Q: How does a binder grip a site where hydrophobic side chains lie among charged ones, beside a loop with exposed backbone? That is the problem posed by this Impact N-terminal domain-containing protein from Bacillota.

The target is: MYRLKEDTMAELEIKKSRFLCYLHKSFSEADAKEFIQQIKKLHPNARHHCYAFIIGEQNELQRSNDDGEPQGTAGVPMLECLANRQMQDTVAVTVRYFGGIKLGAGGLIRAYSKSVSNALDQAVITQKQKRLVYSMTFSYELIGKLDHYFRQNEVTVLDKDYGEQVTYLWMCKEPLDADMAEITNGRFLPEFIEERIVDVEV

The starting minibinder is: GFRDLLGDDVYDFLAYDVFEGIDDDTAEDMRLFLRTNIDYLLRGFRNGYSVASMLQAFYNLFKDHLSPAIRRELRRFIEEQRRRE

Backbone model:
Amino acid sequence: MYRLKEDTMAELEIKKSRFLCYLHKSFSEADAKEFIQQIKKLHPNARHHCYAFIIGEQNELQRSNDDGEPQGTAGVPMLECLANRQMQDTVAVTVRYFGGIKLGAGGLIRAYSKSVSNALDQAVITQKQKRLVYSMTFSYELIGKLDHYFRQNEVTVLDKDYGEQVTYLWMCKEPLDADMAEITNGRFLPEFIEERIVDVEV
Amino acid sequence: GFRDLLGDDVYDFLAYDVFEGIDDDTAEDMRLFLRTNIDYLLRGFRNGYSVASMLQAFYNLFKDHLSPAIRRELRRFIEEQRRRE
Repeated sequence: MYRLKEDTMAELEIKKSRFLCYLHKSFSEADAKEFIQQIKKLHPNARHHCYAFIIGEQNELQRSNDDGEPQGTAGVPMLECLANRQMQDTVAVTVRYFGGIKLGAGGLIRAYSKSVSNALDQAVITQKQKRLVYSMTFSYELIGKLDHYFRQNEVTVLDKDYGEQVTYLWMCKEPLDADMAEITNGRFLPEFIEERIVDVEV
Repeated sequence: GFRDLLGDDVYDFLAYDVFEGIDDDTAEDMRLFLRTNIDYLLRGFRNGYSVASMLQAFYNLFKDHLSPAIRRELRRFIEEQRRRE
């Protein structure tokens, strides 16, 4: 499942028609509809402001609208594109300015789908990934060795506490227990704290 | 999948019969429309867009390419589907 990091706009020209696709991260239908109205106000002279959105942790809210295009040729392929790209919490609005050459049913489907995929290709996209959070308390003499290890292996250290002993909290993709045992000669063991979901740019 | 959504008769009609006498470019457009819209319907979030709606939209877009016999059969399926909805 993927989300936008930030709003994105992209333009595509097909047979002299211009397709302007606006992508917006949204967590509610009310916000999605407000965004759609903003785009309609931005393009008051366009005949079509077609849209699709997928919202919710289970993608439970899905809507599309062909907005005066032939039924099934605009909002429907836009929604299919979002779904096929596994997008979540995403609104797409595509505005078309006719360029004088008719595209036909298949042409419209391809153009509206491509308007969304083109905008997604230009967007900054994040992916939900599972991470493991561990804690380990260890002696001060190991700080240098562990800091070097965590830096070399690009492990995120979330917190460092310097008491009678040192306590680190870190986040990783897989358990580091074998490496910690080697580094500490088996003297100290990581403690599992929790699983965490993070949004990682892809 | 598609057959469960459409029923055997409509599925076979849309998969084979409707393409009788259709040029390659139009057939490509017809297949794209059907694939895209049936995939949409299979997700279950139809929002007032039904199998009957899809068949009507297909008819409106492609009727001038269809033979009279195929148009009649398609209209029959649309009417049948509306009664079931």

A: It has to cover the nonpolar surface while finding partners for the polar groups it buries. Every structure here is a model, and every effect on binding is predicted from those models rather than measured.

Q: What does D39F+F45V+Y49F+L61H do to the starting binder?

A: It ranks far worse. On helix 4, H61 gains a hydrogen bond to the backbone of target Q71, and on helix 3, F39 removes a negative charge near target E80. But the smaller loop residue V45 loses target E60, binder R43 loses its salt bridge to E80, and binder F62 leaves target A105. These losses may outweigh the gains.

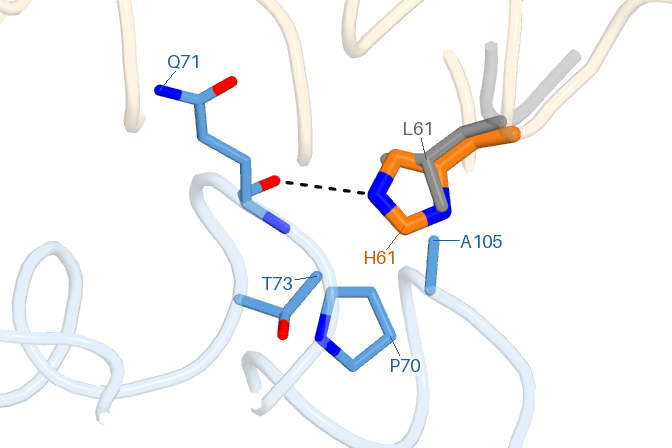
L61H beside target P70, Q71, T73 and A105, with the old side chain gray, the new one orange and target residues blue. Each close-up shows one of several predicted models, with close polar atoms joined by dashes; the discussion ignores those that don't recur across predictions.

Q: And L32Y+N37H+D39K+Y40R, all on helix 3?

A: The predicted effect is strongly negative. R40 forms a salt bridge with target E80, and K39 a hydrogen bond with target N84. However, position 40 trades its hydrogen bond to target S64 for one to Q62, Y32 loses target G106, and binder Y49 leaves target Q71. Such mixed changes don't clearly explain the drop.

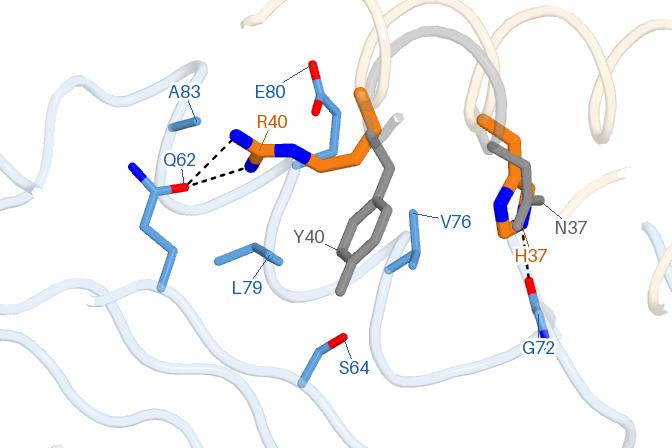
Y40R and N37H near target Q62, G72, V76 and E80.

Q: What about D29L+Y40F?

A: This mutant ranks far worse, with no reliable bound arrangement. Leucine cannot replace D29's salt bridge to target R110, and phenylalanine lacks the hydroxyl that Y40 offers target S64. Either loss could contribute.

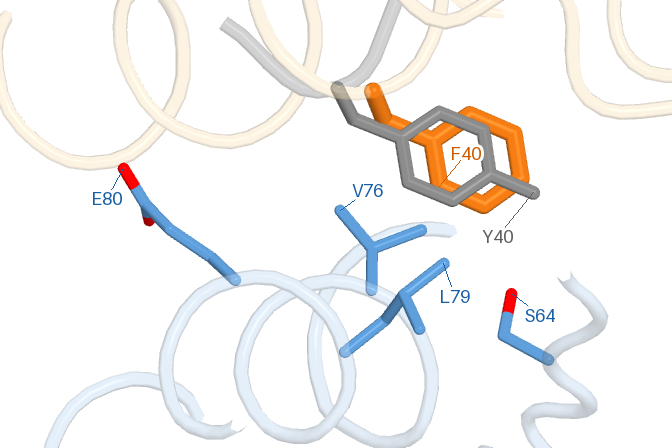
Y40F among target S64, V76, L79 and E80.

Q: How does F33V+N47D+A57N+L61Q fare?

A: It ranks far worse, and its placement is uncertain. Originally, F33 rests against target G72 and I109, N47 hydrogen-bonds to target R63, and A57 and L61 meet target Q71 and P70. Shrinking the ring and making helix 4 more polar may undermine that packing.

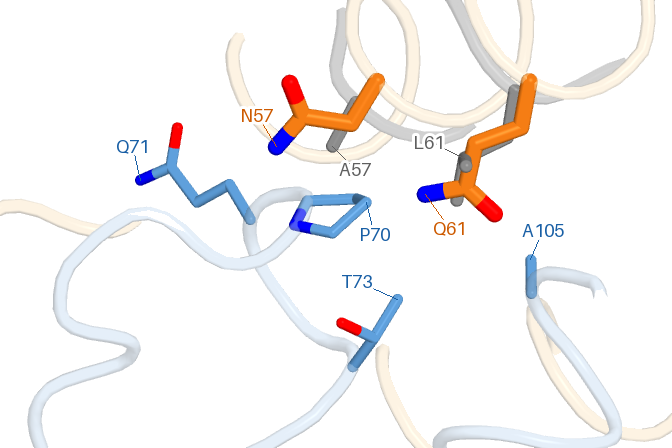
L61Q and A57N near target P70, Q71, T73 and A105.

Q: What happens with D29H+R43F+A57H?

A: The predicted effect is large and negative, and no dependable interface emerges. The swaps remove the charges that pair with target R110 and E80, and put a ring where alanine meets target Q71. Lost attraction and crowding are both plausible causes.

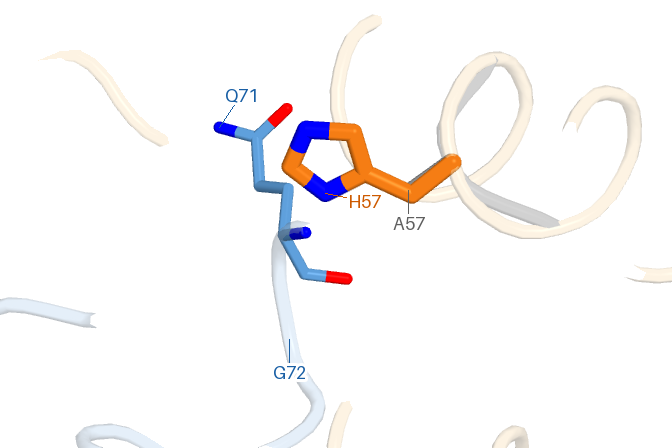
A57H near target Q71 and G72, with the mutant laid onto the earlier design's pose.

Q: And D39S+F45Y+V51I?

A: It ranks better and becomes the best design so far, so all three swaps carry forward. Serine removes the negative charge beside target E80, plausibly easing repulsion, though the earlier mutants at 39 show that this is no guarantee. Y45 keeps an aromatic ring against target E60 and Q62, while I51 makes no lasting target contact. No single swap can take the credit.

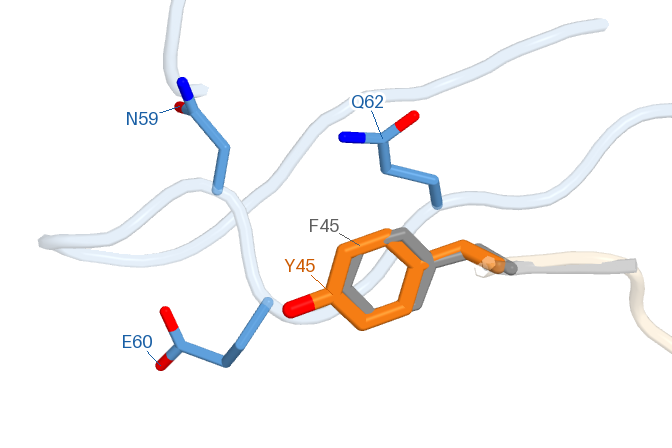
F45Y beside target N59, E60 and Q62.

Q: On that background, what does N37T+Y49P do?

A: It ranks worse. T37 touches target V76 but gives up asparagine's hydrogen bond to the backbone of target G72. In the loop, P49 meets target L79 instead of Q71 and V76. Binder D29 also loses its salt bridge to target R110, suggesting a wider shift.

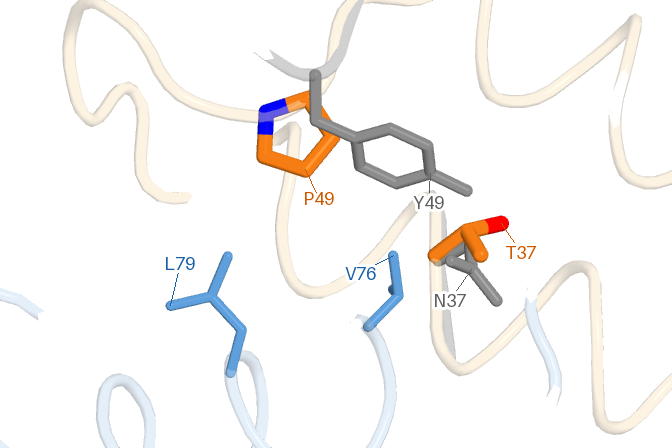
Y49P and N37T near target V76 and L79, with the old binder laid onto the new pose.

Q: How about E28D+D29H?

A: That ranks far worse, with no trustworthy placement. E28 only grazes target R110, whereas D29 forms a salt bridge with it and lies against target G106. Losing the charge at 29 is the likelier cause, though the pair doesn't isolate it.

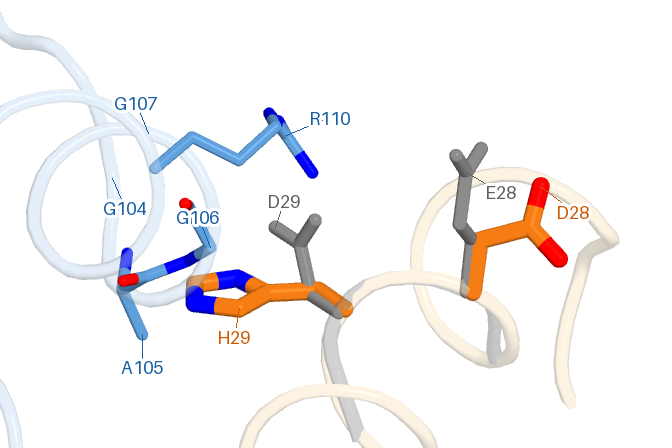
D29H and E28D near target G106 and R110, with the mutant laid onto the earlier design's pose.

Q: What comes of T36R+N37L?

A: A strongly negative predicted effect, and an unresolved interface. A long, charged arginine may fit poorly where T36 meets the nonpolar target residues P77 and I109. Leucine's side chain also cannot make N37's hydrogen bond to target G72.

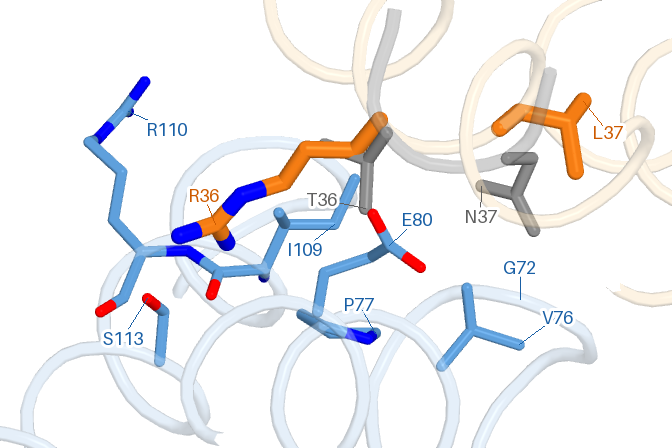
T36R and N37L near target G72, P77 and I109, with the mutant laid onto the earlier design's pose.

Q: And E28D+L32A+Y40F+N47S?

A: This one ranks far worse. A32 hardly reaches target G106, I109 and R110, which leucine covers. F40 keeps its packing but loses the hydrogen bond to target S64, S47 lets go of target R63, and D28 has no steady partner. The interface seems to thin in several places at once.

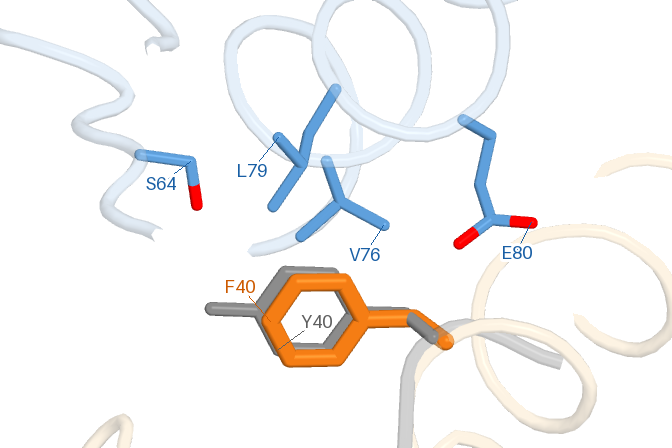
Y40F beside target S64, V76, L79 and E80.

Q: Where does D29H+L32I+T36Y+N37Y rank?

A: Far worse, and the model cannot place it reliably. The acid facing target R110 is gone, and two bulky tyrosines replace small residues next to target P77 and G72, possibly holding helix 3 off the surface.

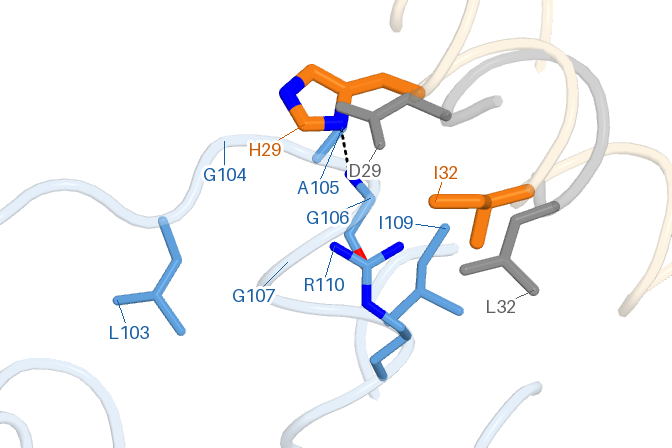
D29H and L32I near target G106, I109 and R110.

Q: What is predicted for T36V+N37R+S53D?

A: A large negative effect, with no clear binding position. Valine is about threonine's size, but arginine is much longer than the asparagine that meets target G72, and D53 adds charge near target Q71. The responsible swap can't be identified.

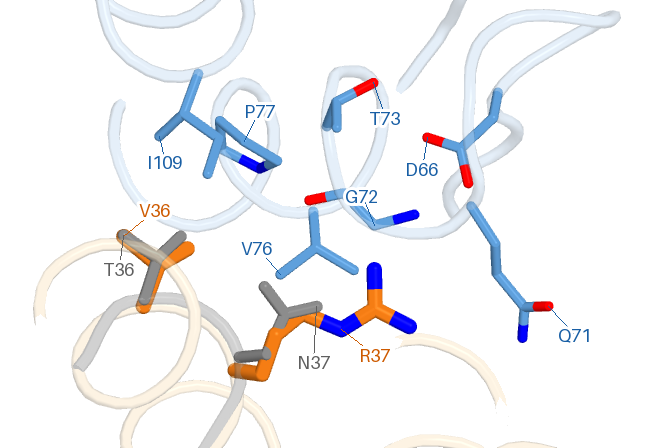
N37R and T36V near target G72, V76, P77 and I109.

Q: And for T36V+S53V?

A: The predicted effect is positive, and both swaps are kept. V36 stays against target P77 but loses I109, V53 on helix 4 only brushes target Q71 as serine does, and binder Y40 loses its hydrogen bond to target S64. The contacts don't explain the gain, though methyl groups may be easier to bury than hydroxyls. Since V36 is tolerated here, N37R or S53D looks more suspect in the previous mutant.

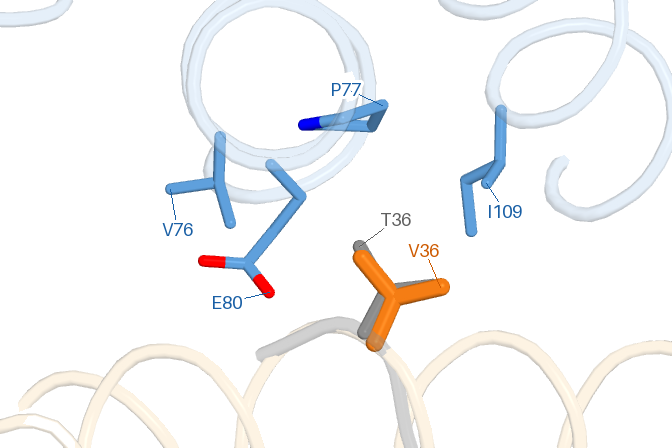
T36V beside target V76, P77, E80 and I109.

Q: What does S39N+Y40H+A57G+L61S do from there?

A: It ranks better, giving a new best design so far. H40 loses target L79 but stays against V76 and E80, and hydrogen-bonds to E80; a ring that can donate a hydrogen bond may suit this partly acidic patch. N39 still just skims E80. The smaller G57 and S61 largely withdraw from the target, while binder V53 settles against target Q71 and binder Y49 leaves it. The gain belongs to the set.

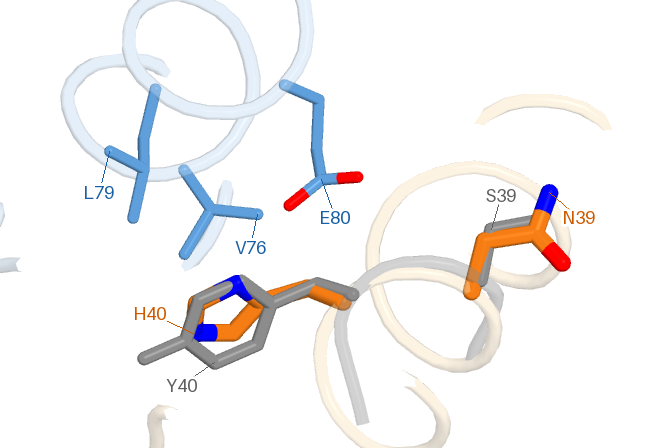
Y40H and S39N near target V76, L79 and E80.

Q: How does D29T+F33M compare?

A: It ranks far worse and lacks a credible docked position. Threonine has no charge to offer target R110, and flexible methionine may not replace the flat ring of F33 across target Q71, G72, T73 and I109.

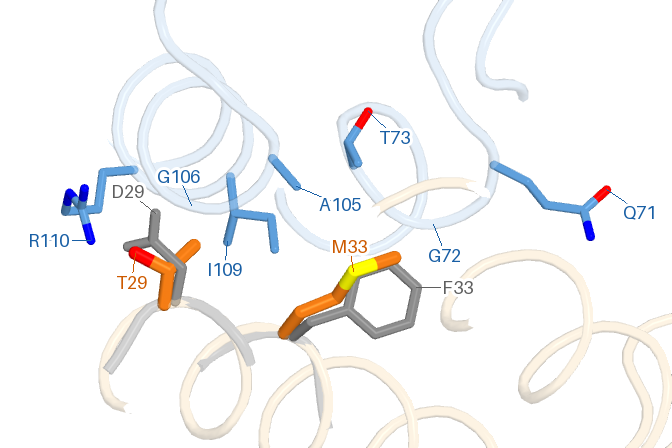
F33M and D29T near target G72, I109 and R110, with the mutant laid onto the earlier design's pose.

Q: What about D29Y+F33L+H40F+R43K?

A: The predicted effect is sharply negative, and the new contacts are uncertain. Y29 cannot form the salt bridge to target R110, nor F40 the side-chain hydrogen bond to target E80. L33 lacks the ring, and K43, though still positive, may not span target Q62 and E80 as arginine does.

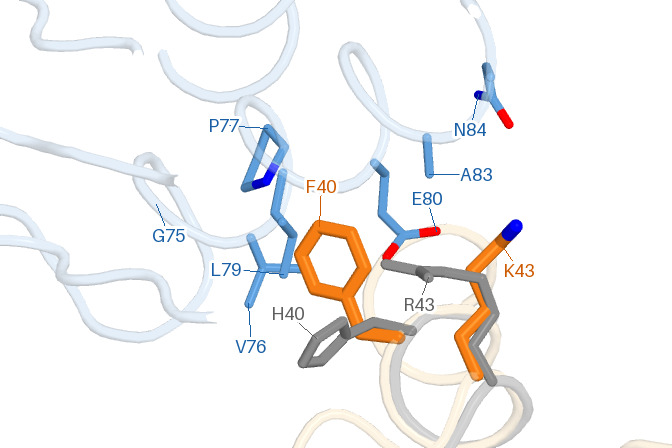
H40F and R43K near target V76, E80 and A83, with the mutant laid onto the earlier design's pose.

Q: And L32Y+V53Y?

A: It ranks far worse. Y53 keeps valine's packing and backbone hydrogen bond with target Q71, and adds a hydrogen bond to target D66. Y32 retains target I109 and R110 but again loses G106. Leucine may fit there better, though the contacts hardly account for so large a fall.

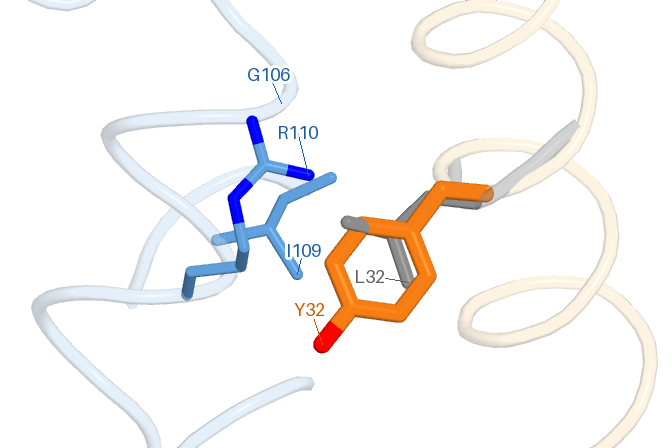
L32Y beside target G106, I109 and R110.

Q: Which design is best overall?

A: The one carrying T36V+D39N+Y40H+F45Y+V51I+S53V+A57G+L61S. It ranks far better than the start, and its interface is predicted with confidence.

Its sequence is: GFRDLLGDDVYDFLAYDVFEGIDDDTAEDMRLFLRVNINHLLRGYRNGYSIAVMLQGFYNSFKDHLSPAIRRELRRFIEEQRRRE

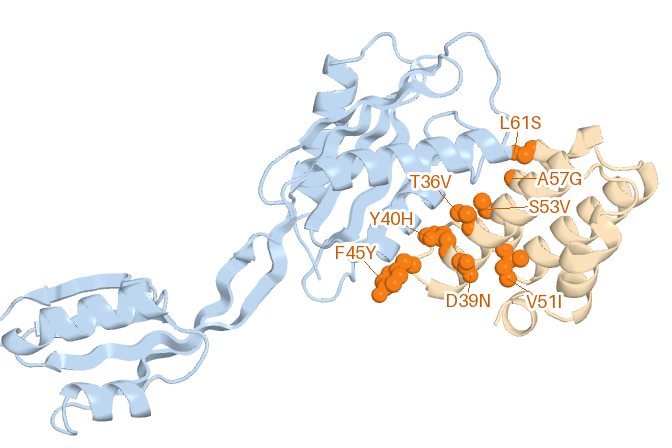
The final complex, with the target pale blue, the binder pale orange and side chains that differ from the start as orange spheres.

Q: So what does this target want from a binder?

A: The predictions favor an interface carried by helix 3, with a salt bridge at each end: binder D29 to target R110, and binder R43 to target E80. Between them, they favor leucine at 32 and phenylalanine at 33 over target I109, compact valine at 36 on target P77, asparagine at 37 for the backbone of target G72, and histidine at 40 for E80, with a neutral polar neighbor at 39.

Around that helix, binder Y45 lays its ring on target E60 and Q62, and binder N47 hydrogen-bonds to target R63. Binder Y49, V53 and F62 cover target V76, Q71 and A105 respectively, while positions 57 and 61 can be small.

The predictions argue against removing the acid at 29, replacing L32, F33 or N37, or adding bulk at 36. Every such mutant ranks worse, though each carries other swaps too, so these are patterns rather than isolated effects. They favor keeping that core and adjusting the residues around it.